# Minibinder variants against UreG

The target is the urease accessory protein UreG from Helicobacter pylori.

Target sequence: MVKIGVCGPVGSGKTALIEALTRHMSKDYDMAVITNDIYTKEDAEFMCKNSVMPRERIIGVETGGCPHTAIREDASMNLEAVEEMHGRFPNLELLLIESGGDNLSATFNPELADFTIFVIDVAEGDKIPRKGGPGITRSDLLVINKIDLAPYVGADLKVMERDSKKMRGEKPFIFTNIRAKEGLDDVIAWIKRNALLED

Starting minibinder: MSPEEKFRAFLLKNLGNSELAKRYMAYYKRVVGNGSFSLEYKEKEAEFTIKIARRRIAKRAKQ

Backbone model:
Amino acid sequence: MVKIGVCGPVGSGKTALIEALTRHMSKDYDMAVITNDIYTKEDAEFMCKNSVMPRERIIGVETGGCPHTAIREDASMNLEAVEEMHGRFPNLELLLIESGGDNLSATFNPELADFTIFVIDVAEGDKIPRKGGPGITRSDLLVINKIDLAPYVGADLKVMERDSKKMRGEKPFIFTNIRAKEGLDDVIAWIKRNALLED
Amino acid sequence: MSPEEKFRAFLLKNLGNSELAKRYMAYYKRVVGNGSFSLEYKEKEAEFTIKIARRRIAKRAKQ
Repeated sequence: MVKIGVCGPVGSGKTALIEALTRHMSKDYDMAVITNDIYTKEDAEFMCKNSVMPRERIIGVETGGCPHTAIREDASMNLEAVEEMHGRFPNLELLLIESGGDNLSATFNPELADFTIFVIDVAEGDKIPRKGGPGITRSDLLVINKIDLAPYVGADLKVMERDSKKMRGEKPFIFTNIRAKEGLDDVIAWIKRNALLED
Repeated sequence: MSPEEKFRAFLLKNLGNSELAKRYMAYYKRVVGNGSFSLEYKEKEAEFTIKIARRRIAKRAKQ
């Protein structure tokens, strides 16, 4: 199985991206989800209702401390959840791991995530890519979501494109409106090519 | 023979020294890698990676 870490600030669209990916890919791929958000039983039930996946394919990790530590320095609970999913679903192809909290510096423990998707949005303007940081510079894929808001918040997508190219070099980025399925096919294509050995 | 050596031999047999073989070997090293997971986990993941690669190679041959 391949493990993809999905990280980024609160409200950027991490959960929406995961739900959209499961909806569009779970018929063709054996998939599961681990979530580290501020987590209750109700959050797992909500994700099940908005997803086509059975409840047993979604595990919530209840972090008693810092959500960033749960995916980095002290990943024991998440590593246990990975091993549980691996044992429960021996044909699992794709495991999505959602980081909890406002994770602007999101690096995953290399044992926990094979690839990382960093999700930001345009709701707070166009400055995030040029500020840099590990999520912008080191993520395998950058998703810049909520592009429909750009004219309303005065964000310039050409500026974000220029700054993302500068900060990321050869690393890809995709503009999306996940709610409207804009750019979602490009994210799926990236996952298929890089994480699922497709062309 | 180690799981990595088995996978490299599988790629050589089916894809030679092609760019696709290099891509699949890089993927294997990334996904099966050097983590602290058990040897049993790593062996199962290596076998699963070969299974997926076979399926993709067979799909390409039909195109």

All structures and binding outcomes here are predictions, with no experimental measurements behind them.

## The binder's loop and the target's two ends

Design 1 introduces S36→H and R60→Y into the starting binder, and the pair is predicted to hurt binding. In the binder's loop, S36 hydrogen-bonds to target E111 through both backbone and side chain, whereas histidine only grazes it. On helix 3, R60 forms a salt bridge with target D199, which tyrosine reduces to a packing contact. Either loss could explain the result, and the starting binder remains the current lead.

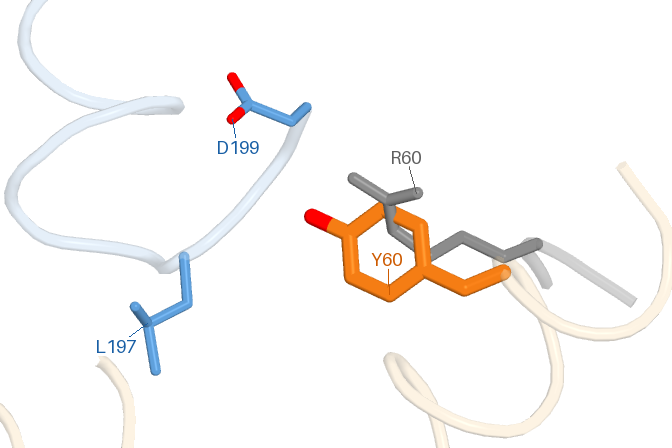
R60→Y beside target L197 and D199, with the old side chain in gray, the new one in orange and target residues in blue. The close-ups each come from a single predicted structure, whose polar contacts are dashed; the text goes by what most predictions agree on, which may be fewer bonds.

In design 2, V31→L, K44→R and E45→Q render the binder slightly stickier toward the target in the model. On helix 2, the longer L31 keeps valine's contact with target D114 and also reaches the hydrophobic target V2. On helix 3, R44 still rests against target H86 and adds a hydrogen bond to its backbone. Q45 retains the packing and backbone hydrogen bond with target M1, but gives up glutamate's hydrogen bond to H86. The small gain cannot be assigned to one mutation, and all three are carried forward.

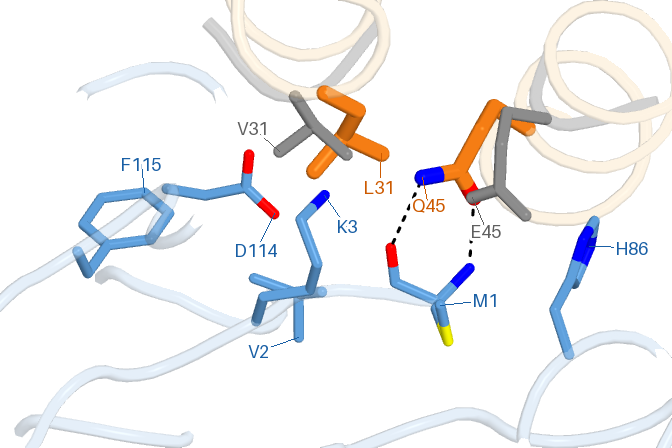
V31→L and E45→Q, with target residues including M1, V2, H86 and D114.

Given R56→L in design 3, the model expects improved binding. On helix 3, arginine both lies against target D199 and forms a salt bridge with it, while leucine keeps only the packing. D199 also loses its bridge to binder R23, but pairs with binder R60, as it does in the starting complex. One reading is that a smaller, neutral residue at 56 relieves crowding among the arginines near this aspartate. Design 3 becomes the current lead.

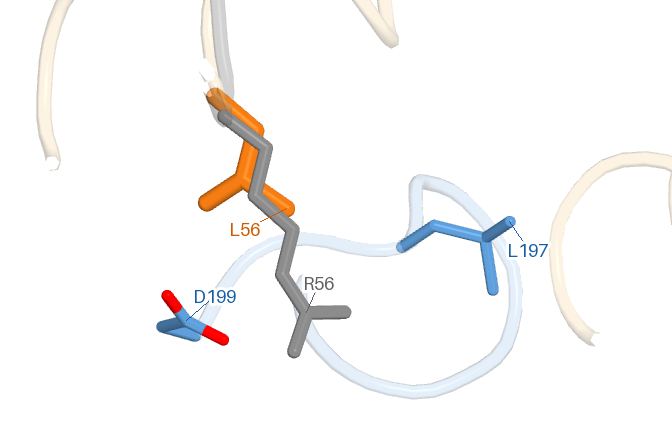
R56→L near target L197 and D199.

## Along the binder's helices 2 and 3

With Y27→F, G35→Y and R60→Y applied in design 4, predicted binding is greatly reduced. On helix 2, phenylalanine preserves the ring contacts with target F115, A195 and L197, but lacks the hydroxyl that bonds to the A195 backbone. Y60 loses the salt bridge to target D199 and finds no stable partner. In the loop, Y35 adds contacts with target L79 and E111, where glycine hardly engages. The lost polar interactions may outweigh that addition, although replacing a flexible glycine could carry its own cost. None of these mutations is kept.

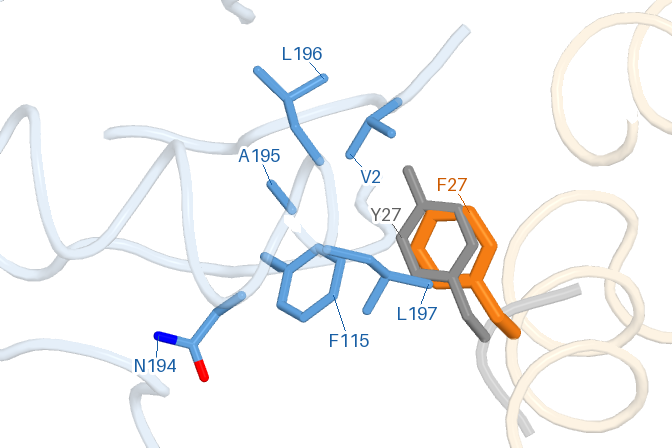
Y27→F among target residues including F115, A195 and L197.

Design 5 tests Q45→I and I52→F, which together hurt computed binding. Isoleucine cannot make glutamine's hydrogen bond to the backbone of target M1, and most of the packing there goes too. Farther along helix 3, F52 presses against target E93 and L196, where isoleucine only skims L196 and L197. The looser hold on M1 is a plausible cause, though the bulky ring may also fit poorly. Design 3 stays the current lead.

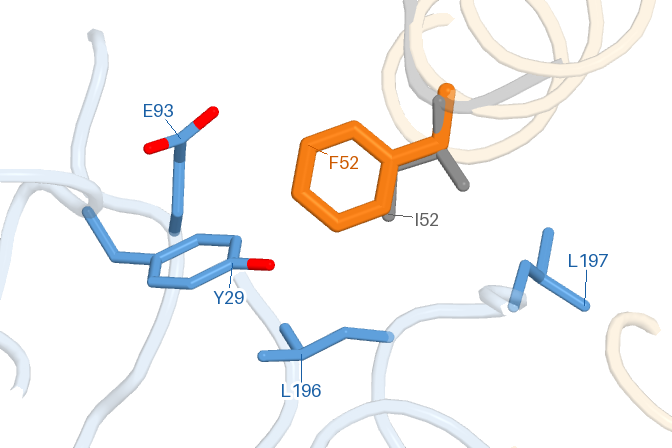
I52→F with target Y29, E93, L196 and L197.

In design 6, R23→D, Y27→I and R55→K make the modelled binder far less sticky. On helix 2, R23 bonds to the backbone of target R193 and touches L197, while the short aspartate holds neither. I27 keeps contact with target L197 but loses F115 and A195, including the backbone hydrogen bond. On helix 3, K55 preserves the salt bridge to target E93, so suspicion falls on the helix 2 mutations. The bridge from binder R60 to target D199 also disappears, and the design is set aside.

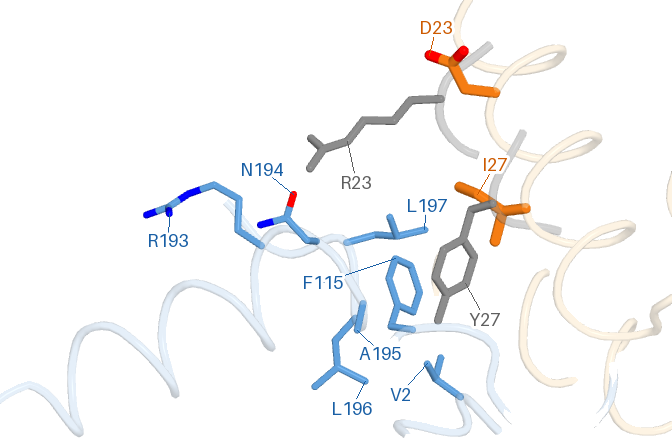
Y27→I and R23→D, with target residues including F115, R193, A195 and L197.

## Around target E111

Given Y24→L, G35→H and S36→V in design 7, the model expects essentially unaltered binding. On helix 2, leucine loses most of tyrosine's packing against target L197. In the loop, H35 has as little contact with target E111 as glycine does, and V36 replaces serine's hydrogen bonds to E111 with packing. New interactions elsewhere, including a salt bridge from binder R23 to target D199, may offset these losses. The current lead is unchanged.

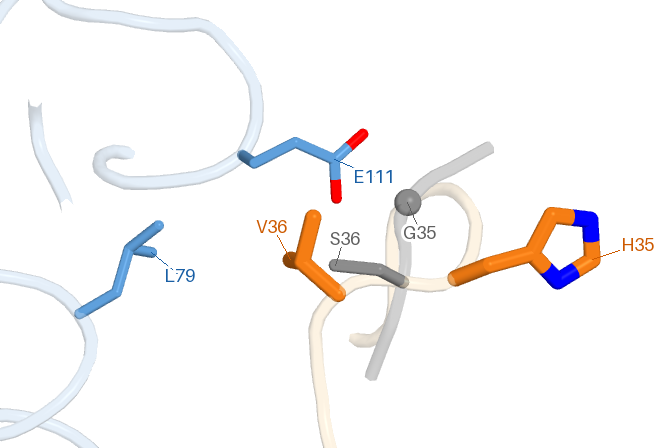
S36→V and G35→H beside target L79 and E111.

With S36→D and I52→L applied in design 8, predicted binding is enhanced. D36 keeps the backbone hydrogen bond to target E111 but loses serine's side-chain bond and puts one acid near another, so its contacts do not explain the gain. L52 settles against target L196, which isoleucine only brushes, and binder N34 gains contact with target P110. Better hydrophobic fit at 52 is a reasonable inference, though neither mutation is tested alone. Both carry forward, making design 8 the current lead.

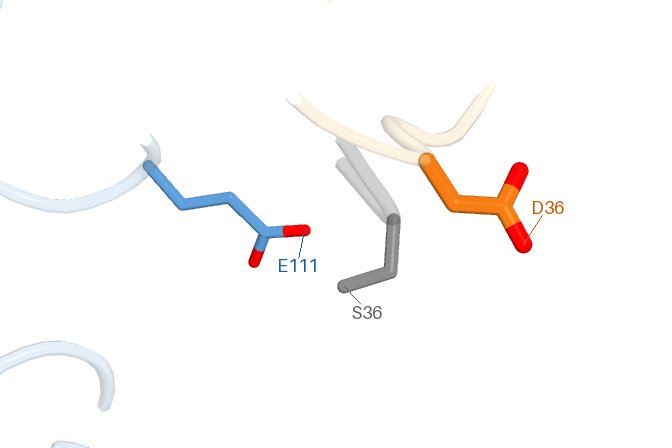
S36→D next to target E111.

Design 9 evaluates F37→R, which neither clearly helps nor hurts computed binding. Like phenylalanine, arginine at this loop position lies against target E111. It adds a hydrogen bond to that residue's backbone, but brings positive charge close to target K3, while binder D36 loses its own bond to E111. These effects may roughly cancel, and F37 is retained.

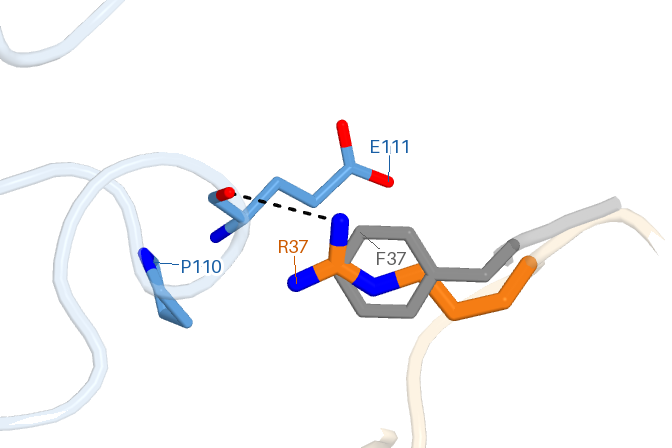
F37→R with target P110 and E111.

## Helix 3, from target M1 to D199

In design 10, F48→R and L56→Y leave the binder much less sticky in the prediction. F48 nestles against target M1, V2 and E93. Arginine keeps only M1 of these, bonding to its backbone, and forms a salt bridge with target D114 while approaching the like-charged K3. Y56 extends leucine's contact with target D199 to E198 and bonds to the D199 backbone. Despite these new polar interactions, the binder shifts on the target, perhaps because the ring at 48 helps seat it. Neither mutation is kept.

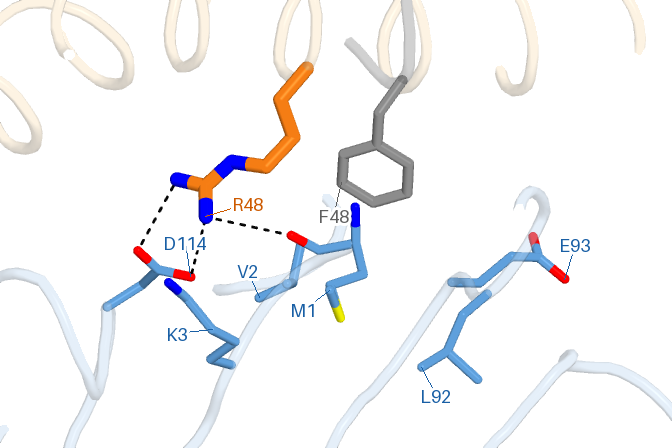
F48→R among target residues including M1, V2, K3, E93 and D114.

Given F48→I alone in design 11, the model expects sharply diminished binding. Isoleucine touches target M1 but no longer reaches V2 or E93, and the binder again shifts position. This isolates position 48: hydrophobicity alone is insufficient, and the broad, flat ring appears to matter. Losing it could also account for much of the decline in design 10. F48 stays.

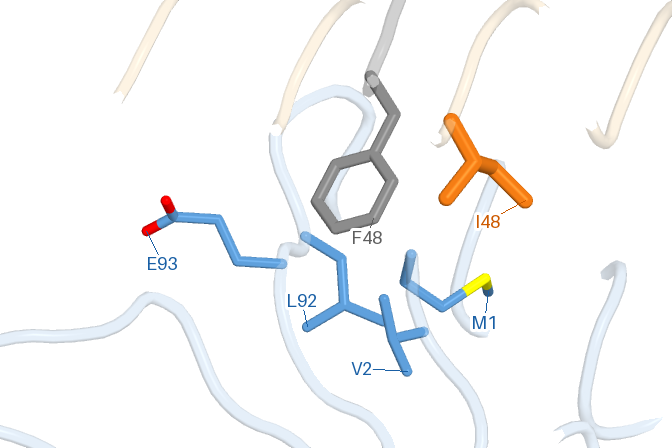
F48→I with target M1, V2, L92 and E93.

With L56→F applied in design 12, modelled binding is reduced. Leucine sits against target D199, whereas the larger ring makes only glancing contact with L197 and D199. Binder K59 takes over the D199 salt bridge from R60, and binder Y24 loses a hydrogen bond to the L197 backbone. Aromatic bulk here seems to disturb the arrangement around the target's tail, and leucine is retained.

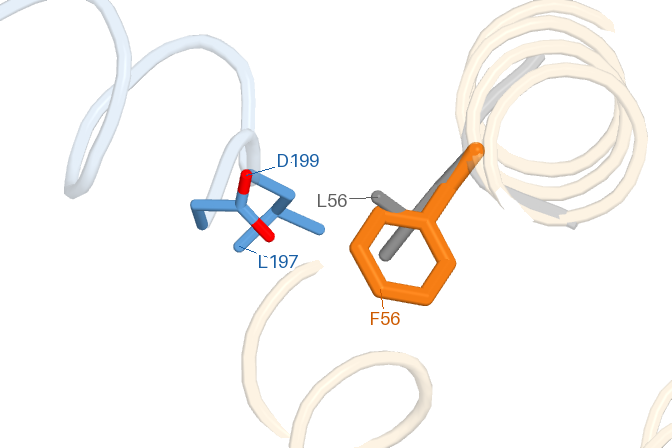
L56→F beside target L197 and D199.

Design 13 combines G35→A and L56→Q, which are predicted to make little difference to binding. Alanine adds loop packing against target P110 and E111, and glutamine exchanges leucine's packing for a hydrogen bond to target D199. Elsewhere, binder R23 gains polar contacts while Y24 and D36 lose hydrogen bonds. Position 56 may therefore depend more on moderate size and neutrality than on hydrophobicity, although alanine could mask a cost. The current lead stands.

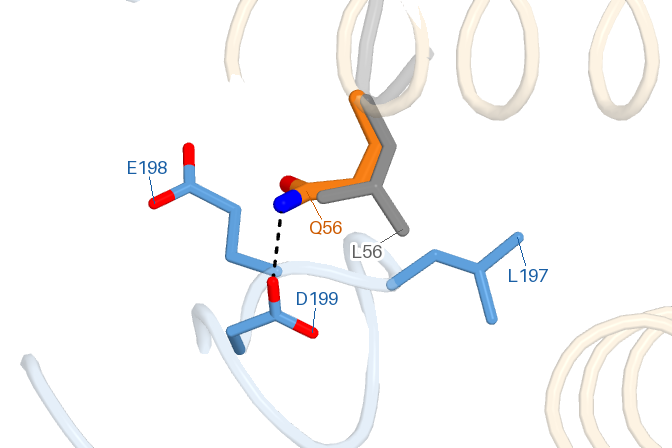
L56→Q with target L197, E198 and D199.

In design 14, K51→F leaves the modelled binder about as sticky as before. Lysine's salt bridge to target E93 gives way to ring packing against the same residue, and binder R55 gains contacts with target Y29 and E198. The charge at 51 appears replaceable, but the mutation is not carried forward.

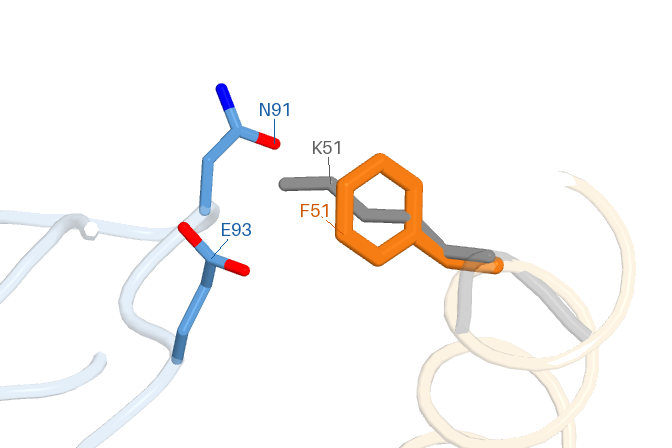
K51→F near target N91 and E93.

## The interface as a whole

Design 8 ranks best overall, with predicted binding far better than that of the starting binder. It carries V31→L, S36→D, K44→R, E45→Q, I52→L and R56→L.

Its sequence: MSPEEKFRAFLLKNLGNSELAKRYMAYYKRLVGNGDFSLEYKERQAEFTIKLARRLIAKRAKQ

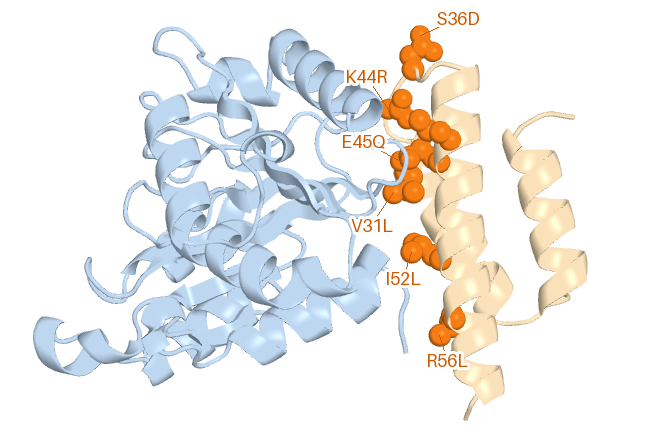
The whole final complex, with the target in pale blue, the binder in pale orange and side chains that differ from the start as orange spheres.

The predictions most clearly favor phenylalanine at binder position 48, against target M1, V2 and E93. At 56 they favor a medium-sized, neutral residue such as leucine, beside target D199.

Evidence from combined mutations is less certain. It supports tyrosine at 27, whose ring meets target F115 and L197 while its hydroxyl bonds to A195, and arginine at 60 to pair with target D199. It also favors a side chain at 45 that can hydrogen-bond to target M1, and leucines at 31 and 52 against target V2 and L196. Binder positions 37 and 51 tolerate the quite different side chains tried there.

The predictions disfavor replacing the ring at 48 with a charged or smaller branched side chain, placing arginine or phenylalanine at 56 and, more tentatively, giving up the polar contacts at 27, 45 and 60.